User: The target is the Holliday junction resolvase RusA-like endonuclease from Alphaproteobacteria.

Target sequence: MTSIHITVPGTPQGKGRARFGNGRTYTPAKTVAYEGLIALAAEQAMGACEKLEGPVFLTITATFDIPKSRAKKVAKTMVNGIAWHTAKPDGDNILKAVGDGLNGIVWKDDSQVAFSKCMKMYGEKPGLDILVEVLP

Starting minibinder: SAVVITGWLRKRDGRILIISMDEDGEIRVRDEDEEPEEDDAPDVVFMPPSRARALSERLDRAARRYLARNQ

Folding the sequences together gives this model.
């Protein structure tokens, strides 16, 4: 079984969307930068390996910073790996950003992604843990 | 209940099913073209790692079963 494990530092972001408020759209640039960071991490993890062939499973664990507004006792509980992030950004937007960042680097065509999933959690080390597995 | 796992499953025709699993283990499925329900769920759910792993493995088994039947 072939698999690639990629880690991306920094607060997870979903694929950018138009922010609506006063007619202003903001930050395709932030999305482009984040997808570039994912792509760089993917290139580093691939090294000299050939792109994966055939269908793949994509598994993402996204870790977010614990909000500073939380009481110290609650924050300590959150670092013990039992606190799941259920706010924005939605998991499907994170899946989209990662898929776009890996496309053409880990695989040739995103049609190779048969199934992907995203789990979000709070922790002290924000980032993405990405596992790509080739299906038999 | 709050969604704890989100997934994408590619159908044979190339279209995407969006899969949501909530903290109670209930799976909901929608086509990516359908509008999602508005969500005012809490920002956090507390769940033991063993239960989270069980939910994740349940979703994996469902996805693998679907792919085996539809390929």
């Amino acid at each position: 079984m072939t698999s690639i494990h990629i880690t991306v530092p920094g607060t997870p972001q979903g694929k950018g969307r138009a922010r609506f408020g006063n007619g202003r759209t903001y930050t395709p640039a932030k999305t482009v930068a984040y997808e570039g960071l994912i792509a760089l991490a993917a290139e580093q993890a691939m090294g000299a390996c050939e792109k994966l062939e055939g269908p793949v499973f994509l598994t993402i664990t996204a870790t977010f910073d614990i909000p500073k507004s939380r009481a110290k006792k609650v924050a300590k509980t959150m670092v013990n790996g039992i606190a799941w992030h259920t706010a924005k950004p939605d998991g499907d937007n994170i899946l989209k950003a990662v898929g776009d960042g890996l496309n053409g680097i880990v695989w040739k065509d995103d049609s190779q992604v048969a199934f992907s999933k995203c789990m979000k959690m709070y922790g002290e080390k924000p980032g993405l843990d990405i596992l790509v597995e080739v299906l038999p | 209940s709050a969604v704890v796992i989100t997934g994408w499953l590619r159908k044979r025709d190339g279209r995407i099913l969006i899969i949501s699993m909530d903290e109670d283990g209930e799976i909901r499925v929608r086509d990516e073209d359908e509008e999602p329900e508005e969500d005012d769920a809490p920002d956090v759910v507390f769940m033991p790692p063993s239960r989270a792993r069980a939910l994740s493995e349940r979703l994996d088994r469902a996805a693998r079963r679907y792919l085996a039947r539809n390929q």

All structures and outcomes here come from computation rather than from an assay.

Is A to P at binder position 2 a neutral change as far as binding goes?

Expert: No, it's predicted to be detrimental. A2 sits in a binder loop and rests against the target's T86. Proline keeps that contact, so the contacts don't explain the loss. The starting sequence remains the working design.

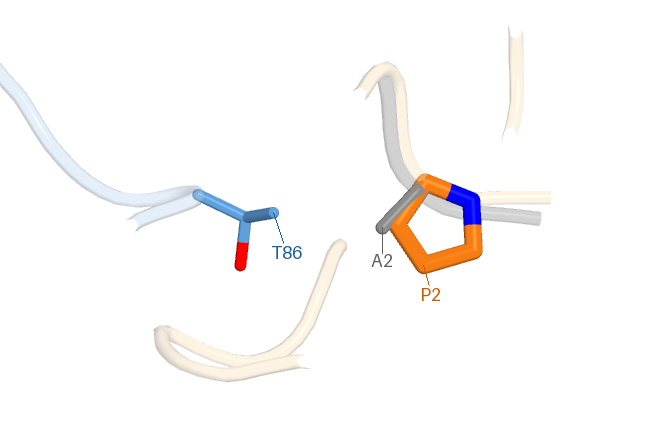
A to P at position 2 beside target T86, with the old side chain in gray, the new one in orange and target residues in blue. Only one of the repeated predictions is pictured each time, with dashes for its possible hydrogen bonds; the text counts only contacts that most of the models share.

User: Sort M to Y at position 47 into one of three bins: stronger binder, weaker binder, or no change.

Expert: A much weaker binder, by prediction. M47, on the binder's fourth strand, hydrogen bonds through its backbone to target I82 and W84, and also lies against W84. With tyrosine, the binder has no reliable modelled placement. A rigid ring may not fit where flexible methionine does, and M47 stays.

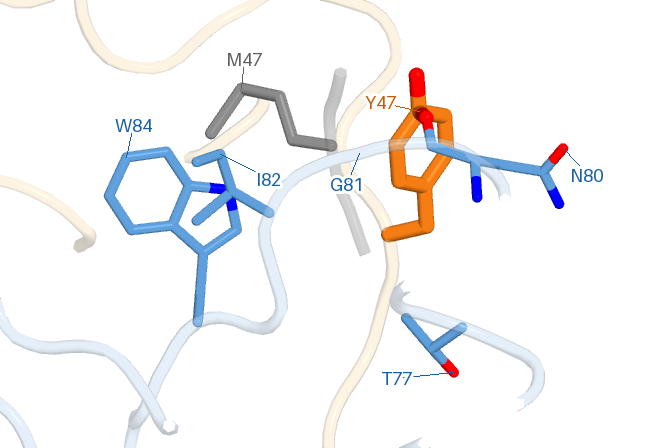
M to Y at position 47, with target T77, N80, G81, I82 and W84.

User: Can you tell me whether L to K at position 59 improves or worsens binding to the target?

Expert: It worsens predicted binding sharply. L59 extends from the binder's helix onto the target's F115, while the lysine variant cannot be placed with confidence. The likely cost is putting a charge where a hydrophobic side chain meets an aromatic ring. Leucine is kept.

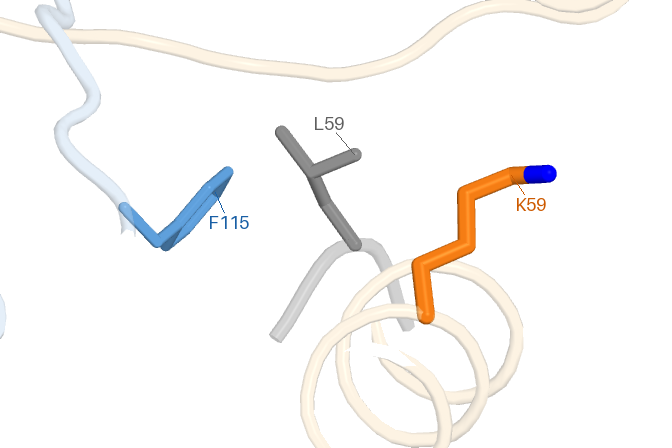
L to K at position 59, overlaid on the earlier design's pose near target F115.

User: Is M to I at position 47 a neutral mutation?

Expert: No, it's expected to weaken binding, so it is dropped. Isoleucine preserves the backbone pairing with target I82 and still touches W84, but the backbone hydrogen bond to W84 disappears, and binder F46 loses contact with target M78. Branching close to the backbone may shift the strand a little.

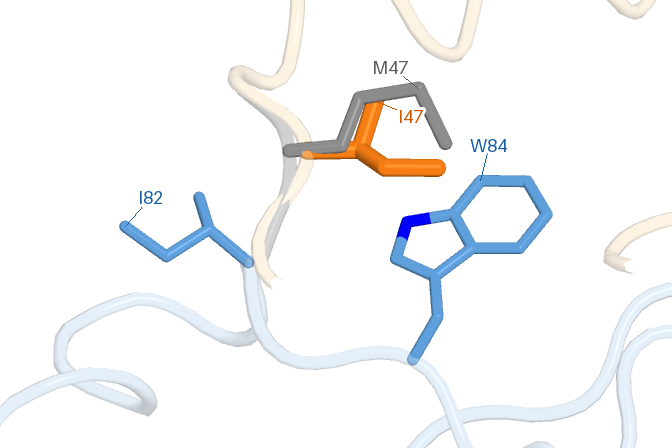
M to I at position 47, with target I82 and W84.

User: Where does R to Y at position 10 belong: stronger binder, weaker binder, or no change?

Expert: Weaker by a wide margin, in the prediction. R10, on the binder's first strand, hydrogen bonds to the backbone of target D110, S111 and V113, lies against S111 and A114, and pairs its own backbone with A114. Tyrosine leaves the binding arrangement uncertain. It probably cannot match arginine's reach and hydrogen bond donors, so R10 stays.

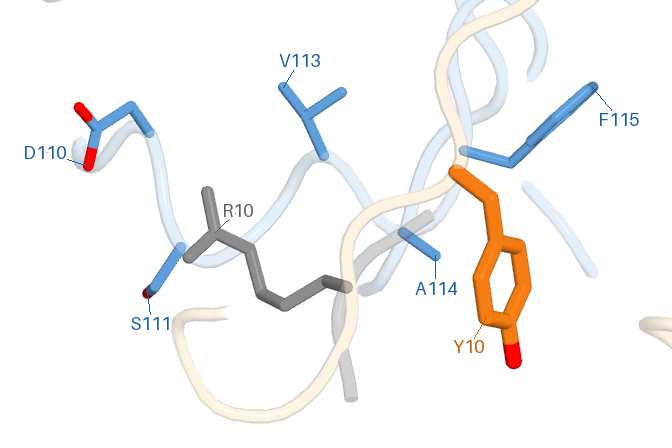
R to Y at position 10, overlaid on the earlier design's pose with target D110, S111, V113, A114 and F115.

User: Does V to Q at position 45 improve or worsen binding?

Expert: It greatly worsens computed binding. V45, on the binder's fourth strand, pairs with the backbone of target W84 and leans on T86. Glutamine keeps the pairing but loses T86. Elsewhere, binder P49 gains target G81, while binder F46 loses target M78. Compact, strand-favoring valine plausibly suits this spot better than a long polar side chain, and it is retained.

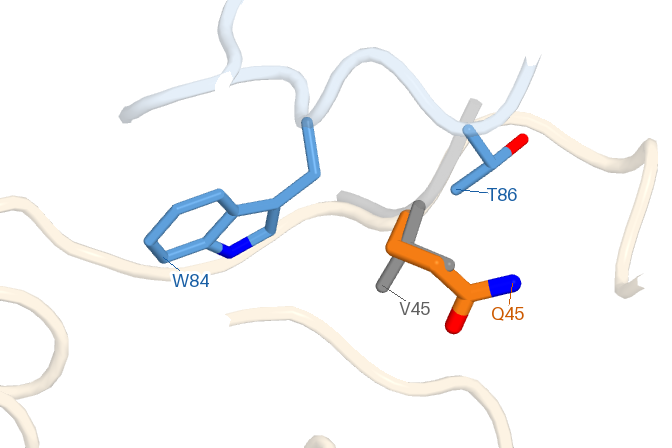
V to Q at position 45, with target W84 and T86.

User: Is R to A at position 30 neutral for binding?

Expert: Yes, it's predicted to be about neutral. R30, on the binder's third strand, forms a salt bridge with target D92. Alanine makes no lasting contact with the target, though binder V45 picks up target W84. The bridge seems dispensable, but with no clear gain, the working design keeps R30.

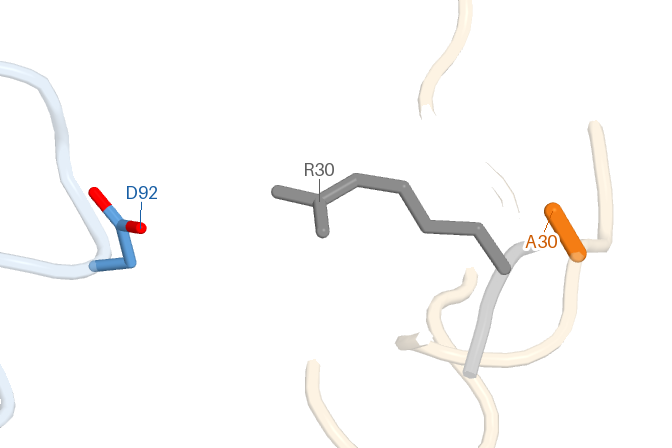
R to A at position 30, with target D92.

User: Which bin fits R to H at position 10: stronger, weaker, or no change?

Expert: Weaker, as modelled. Histidine keeps the backbone pairing with target A114 and touches V113 and A114, but lacks arginine's hydrogen bonds to the backbone of D110, S111 and V113. The bridge from binder R30 to target D92 also goes. Both rings tried here fare worse, suggesting that arginine's long, hydrogen-bonding side chain matters. R10 remains.

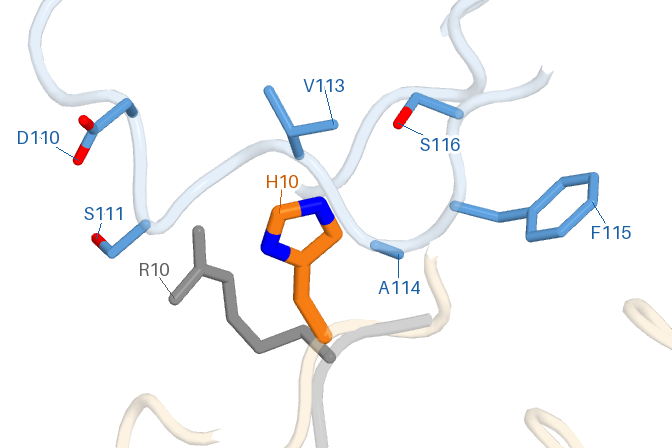
R to H at position 10, with target D110, S111, V113, A114, F115 and S116.

User: Can you tell me whether D to K at position 60 improves or worsens binding?

Expert: It's predicted to worsen it substantially. D60, on the binder's helix, forms a salt bridge with target K117, whereas lysine lies against target F57. Binder R64 loses F57, and binder F46 trades target M78 for K73. New contacts, including a bridge from binder E32 to target K96, don't make up the difference. Reversing the charge near K117 is the likely problem, and aspartate stays.

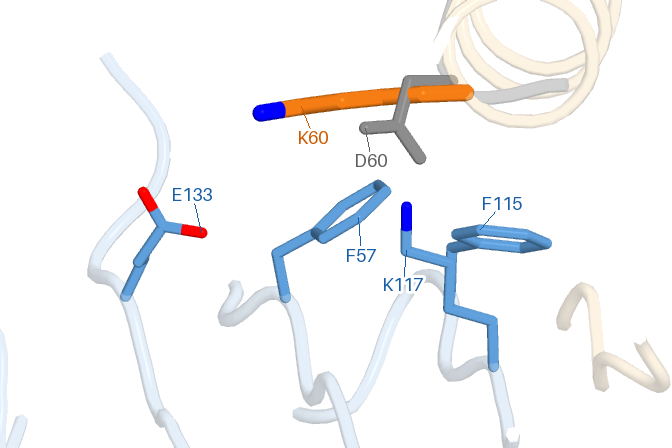
D to K at position 60, with target F57, F115, K117 and E133.

User: Is A to I at position 63 a neutral change?

Expert: No, it's predicted to be beneficial. On the binder's helix, A63 touches only target F115, while isoleucine reaches both F57 and F115. Binder R64 also gains a salt bridge with target E133, although binder F46 loses target M78. The larger hydrophobic side chain probably covers this aromatic patch more fully. This variant becomes the working design.

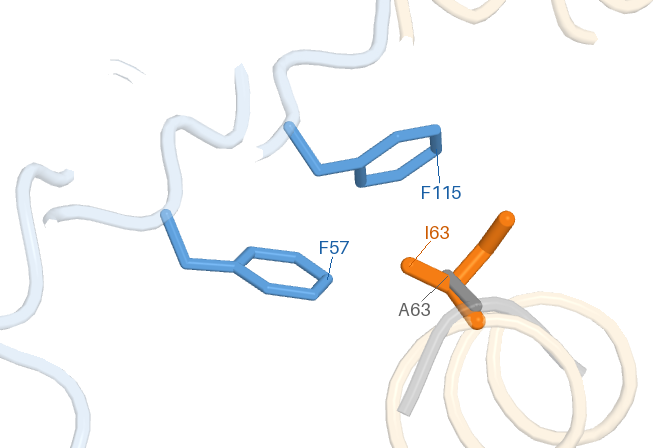
A to I at position 63, with target F57 and F115.

User: With I63 in place, sort A to P at position 2: stronger, weaker, or no change.

Expert: No appreciable change in predicted binding. Either loop residue touches target T86, and binder F46 regains target M78. The same mutation sets the starting design back, so its effect seems to depend on the surrounding sequence, for reasons the contacts leave unclear. A2 stays.

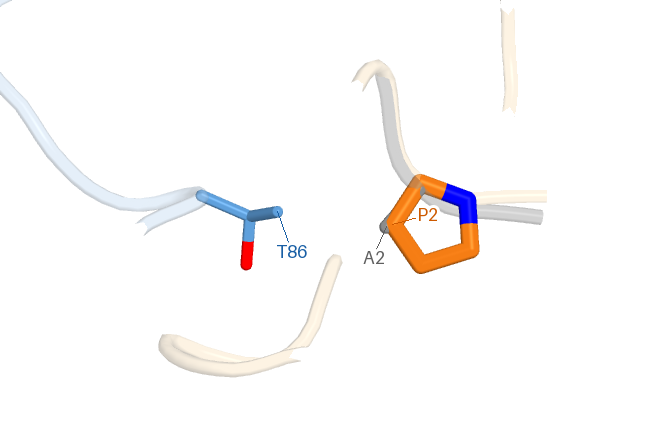
A to P at position 2, with target T86.

User: Does A to F at position 52 improve or worsen binding?

Expert: Neither; it looks neutral in the prediction. A52, on the binder's helix, touches target W84. Phenylalanine reaches M119 as well, but binder M47 no longer lies against W84. The ring may simply exchange one contact for another, and it isn't carried forward.

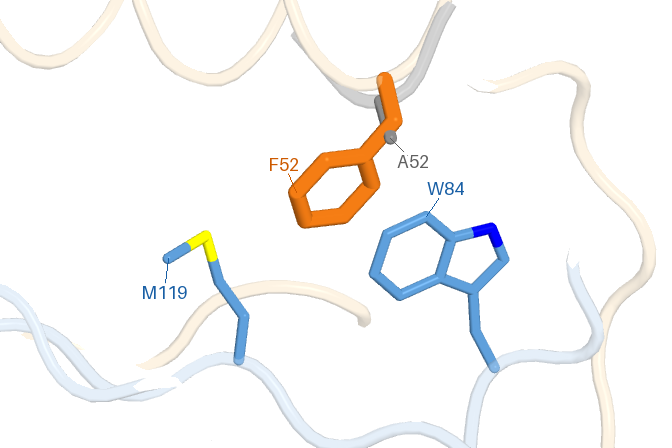
A to F at position 52, with target W84 and M119.

User: Is I to T at position 63 neutral as far as binding goes?

Expert: No, it's computed to be detrimental. Threonine still touches target F57 and F115, so the difference probably lies in the quality of the contact. Alanine is small and threonine is partly polar, which suggests these rings favor hydrophobic bulk. The working design keeps I63.

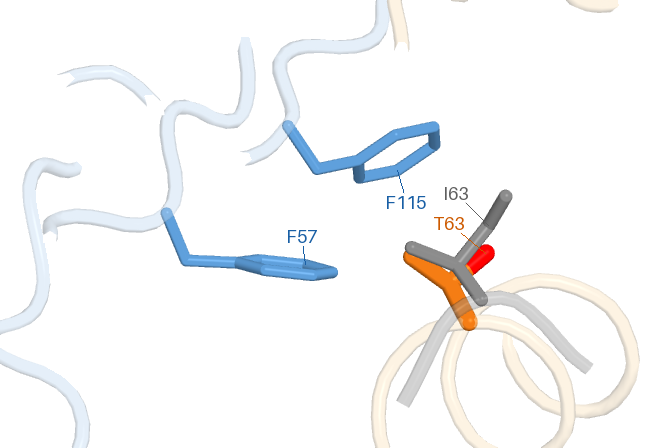
I to T at position 63, with target F57 and F115.

User: Does L to V at position 9 go under stronger binder, weaker binder, or no change?

Expert: A far weaker binder is predicted. L9, on the binder's first strand, sits against target F115, while valine only grazes A114 and F115. Binder L59 loses F115 too, and binder M47 loses its backbone hydrogen bond to target W84. Binder V4 and W8 gain contacts with target W84 and S116, respectively, without compensating. Valine seems too short to hold the cluster around F115 together, so leucine stays.

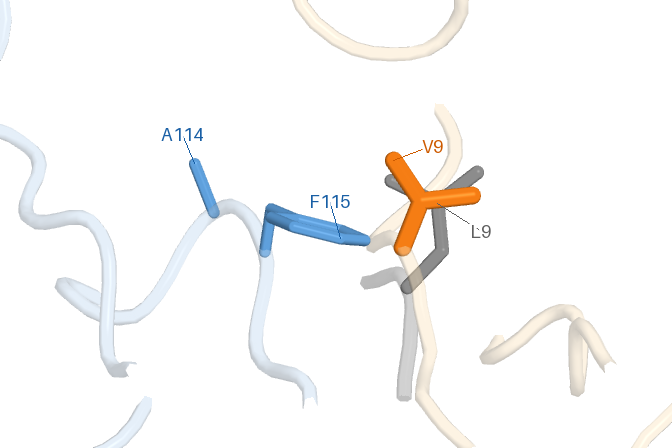
L to V at position 9, with target A114 and F115.

User: Can you tell me whether D to V at position 43 helps or hurts binding?

Expert: It hurts predicted binding badly. In the working design, this loop aspartate forms a salt bridge with target R70, touches A87, and hydrogen bonds through its backbone to T86 and Y122. The valine variant yields no dependable model of the complex. Losing the charge or altering the loop's shape could be responsible. D43 is retained.

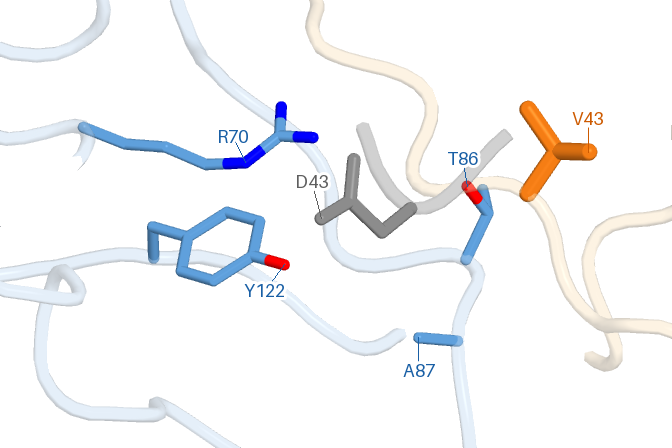
D to V at position 43, overlaid on the earlier design's pose with target R70, T86, A87 and Y122.

User: Is W to R at position 8 a neutral change?

Expert: No, it's expected to benefit binding. On the binder's first strand, arginine keeps tryptophan's contact with target L95 and its backbone pairing with S116, but brings a positive charge near target K96. Binder V4 and V45 gain contact with target W84, and binder F46 with target V74. Meanwhile, hydrogen bonds from binder R10 to target V113 and from binder M47 to target W84 disappear. The local contacts don't explain the gain, though the added packing elsewhere might. R8 joins the working design.

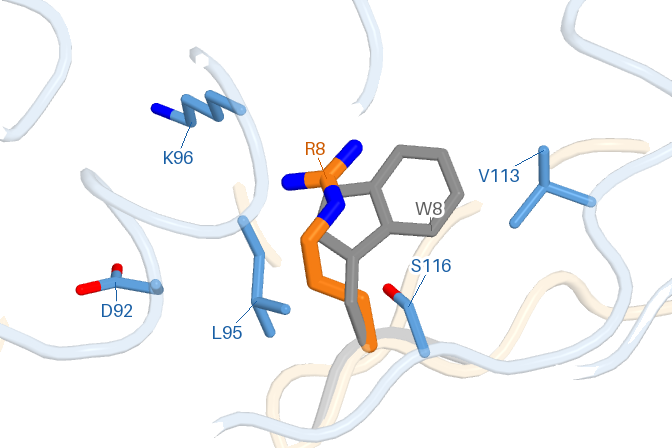
W to R at position 8, with target D92, L95, K96, V113 and S116.

User: Sort F to Y at position 46: stronger binder, weaker binder, or no change.

Expert: Essentially no change is predicted. F46, on the binder's fourth strand, nestles against target V74, T77 and A83. Tyrosine keeps T77 and A83 but loses V74. The added hydroxyl appears tolerated without offering an advantage, so F46 stays.

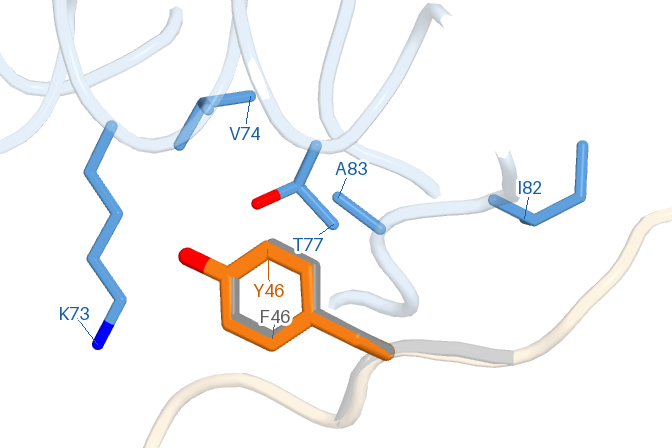
F to Y at position 46, with target K73, V74, T77, I82 and A83.

User: Which design comes out best overall?

Expert: The one combining A to I at position 63 with W to R at position 8. Its predicted binding is far better than the starting design's, and its interface is modelled with confidence.

Final sequence: SAVVITGRLRKRDGRILIISMDEDGEIRVRDEDEEPEEDDAPDVVFMPPSRARALSERLDRAIRRYLARNQ

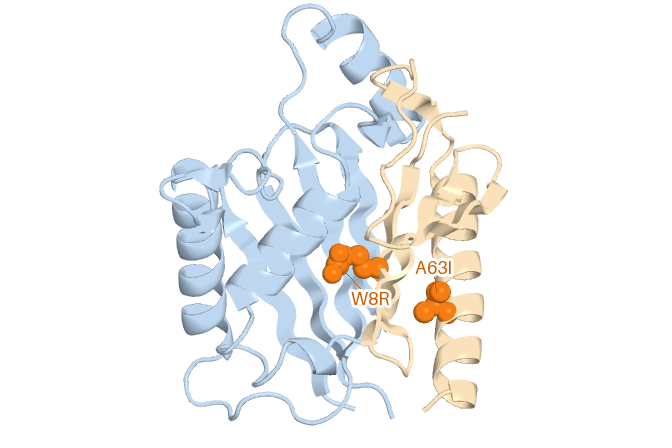
The whole final complex, with the target in pale blue, the binder in pale orange and side chains that differ from the start as orange spheres.

User: What does this target want from a binder?

Expert: The predictions favor backbone pairing along two stretches: binder positions 6, 8 and 10 with target C118, S116 and A114, and binder positions 43, 45 and 47 with target T86, W84 and I82.

They also favor hydrophobic cover for the target's aromatic residues. Binder L9, L59 and I63 gather around target F115, with I63 also reaching target F57, while binder V45 and M47 lie against target W84. The preferred polar anchors are binder R10, reaching the target backbone at D110, and binder D43 and D60, facing target R70 and K117. At binder position 8, arginine is favored over tryptophan, for uncertain reasons.

On the binder, the predictions argue against valine at 9 or 43, tyrosine or histidine at 10, glutamine at 45, tyrosine or isoleucine at 47, lysine at 59 or 60, and small or polar residues at 63. Proline at 2 is neutral at best. Alanine at 30, tyrosine at 46 and phenylalanine at 52 are each tolerated, with no predicted gain.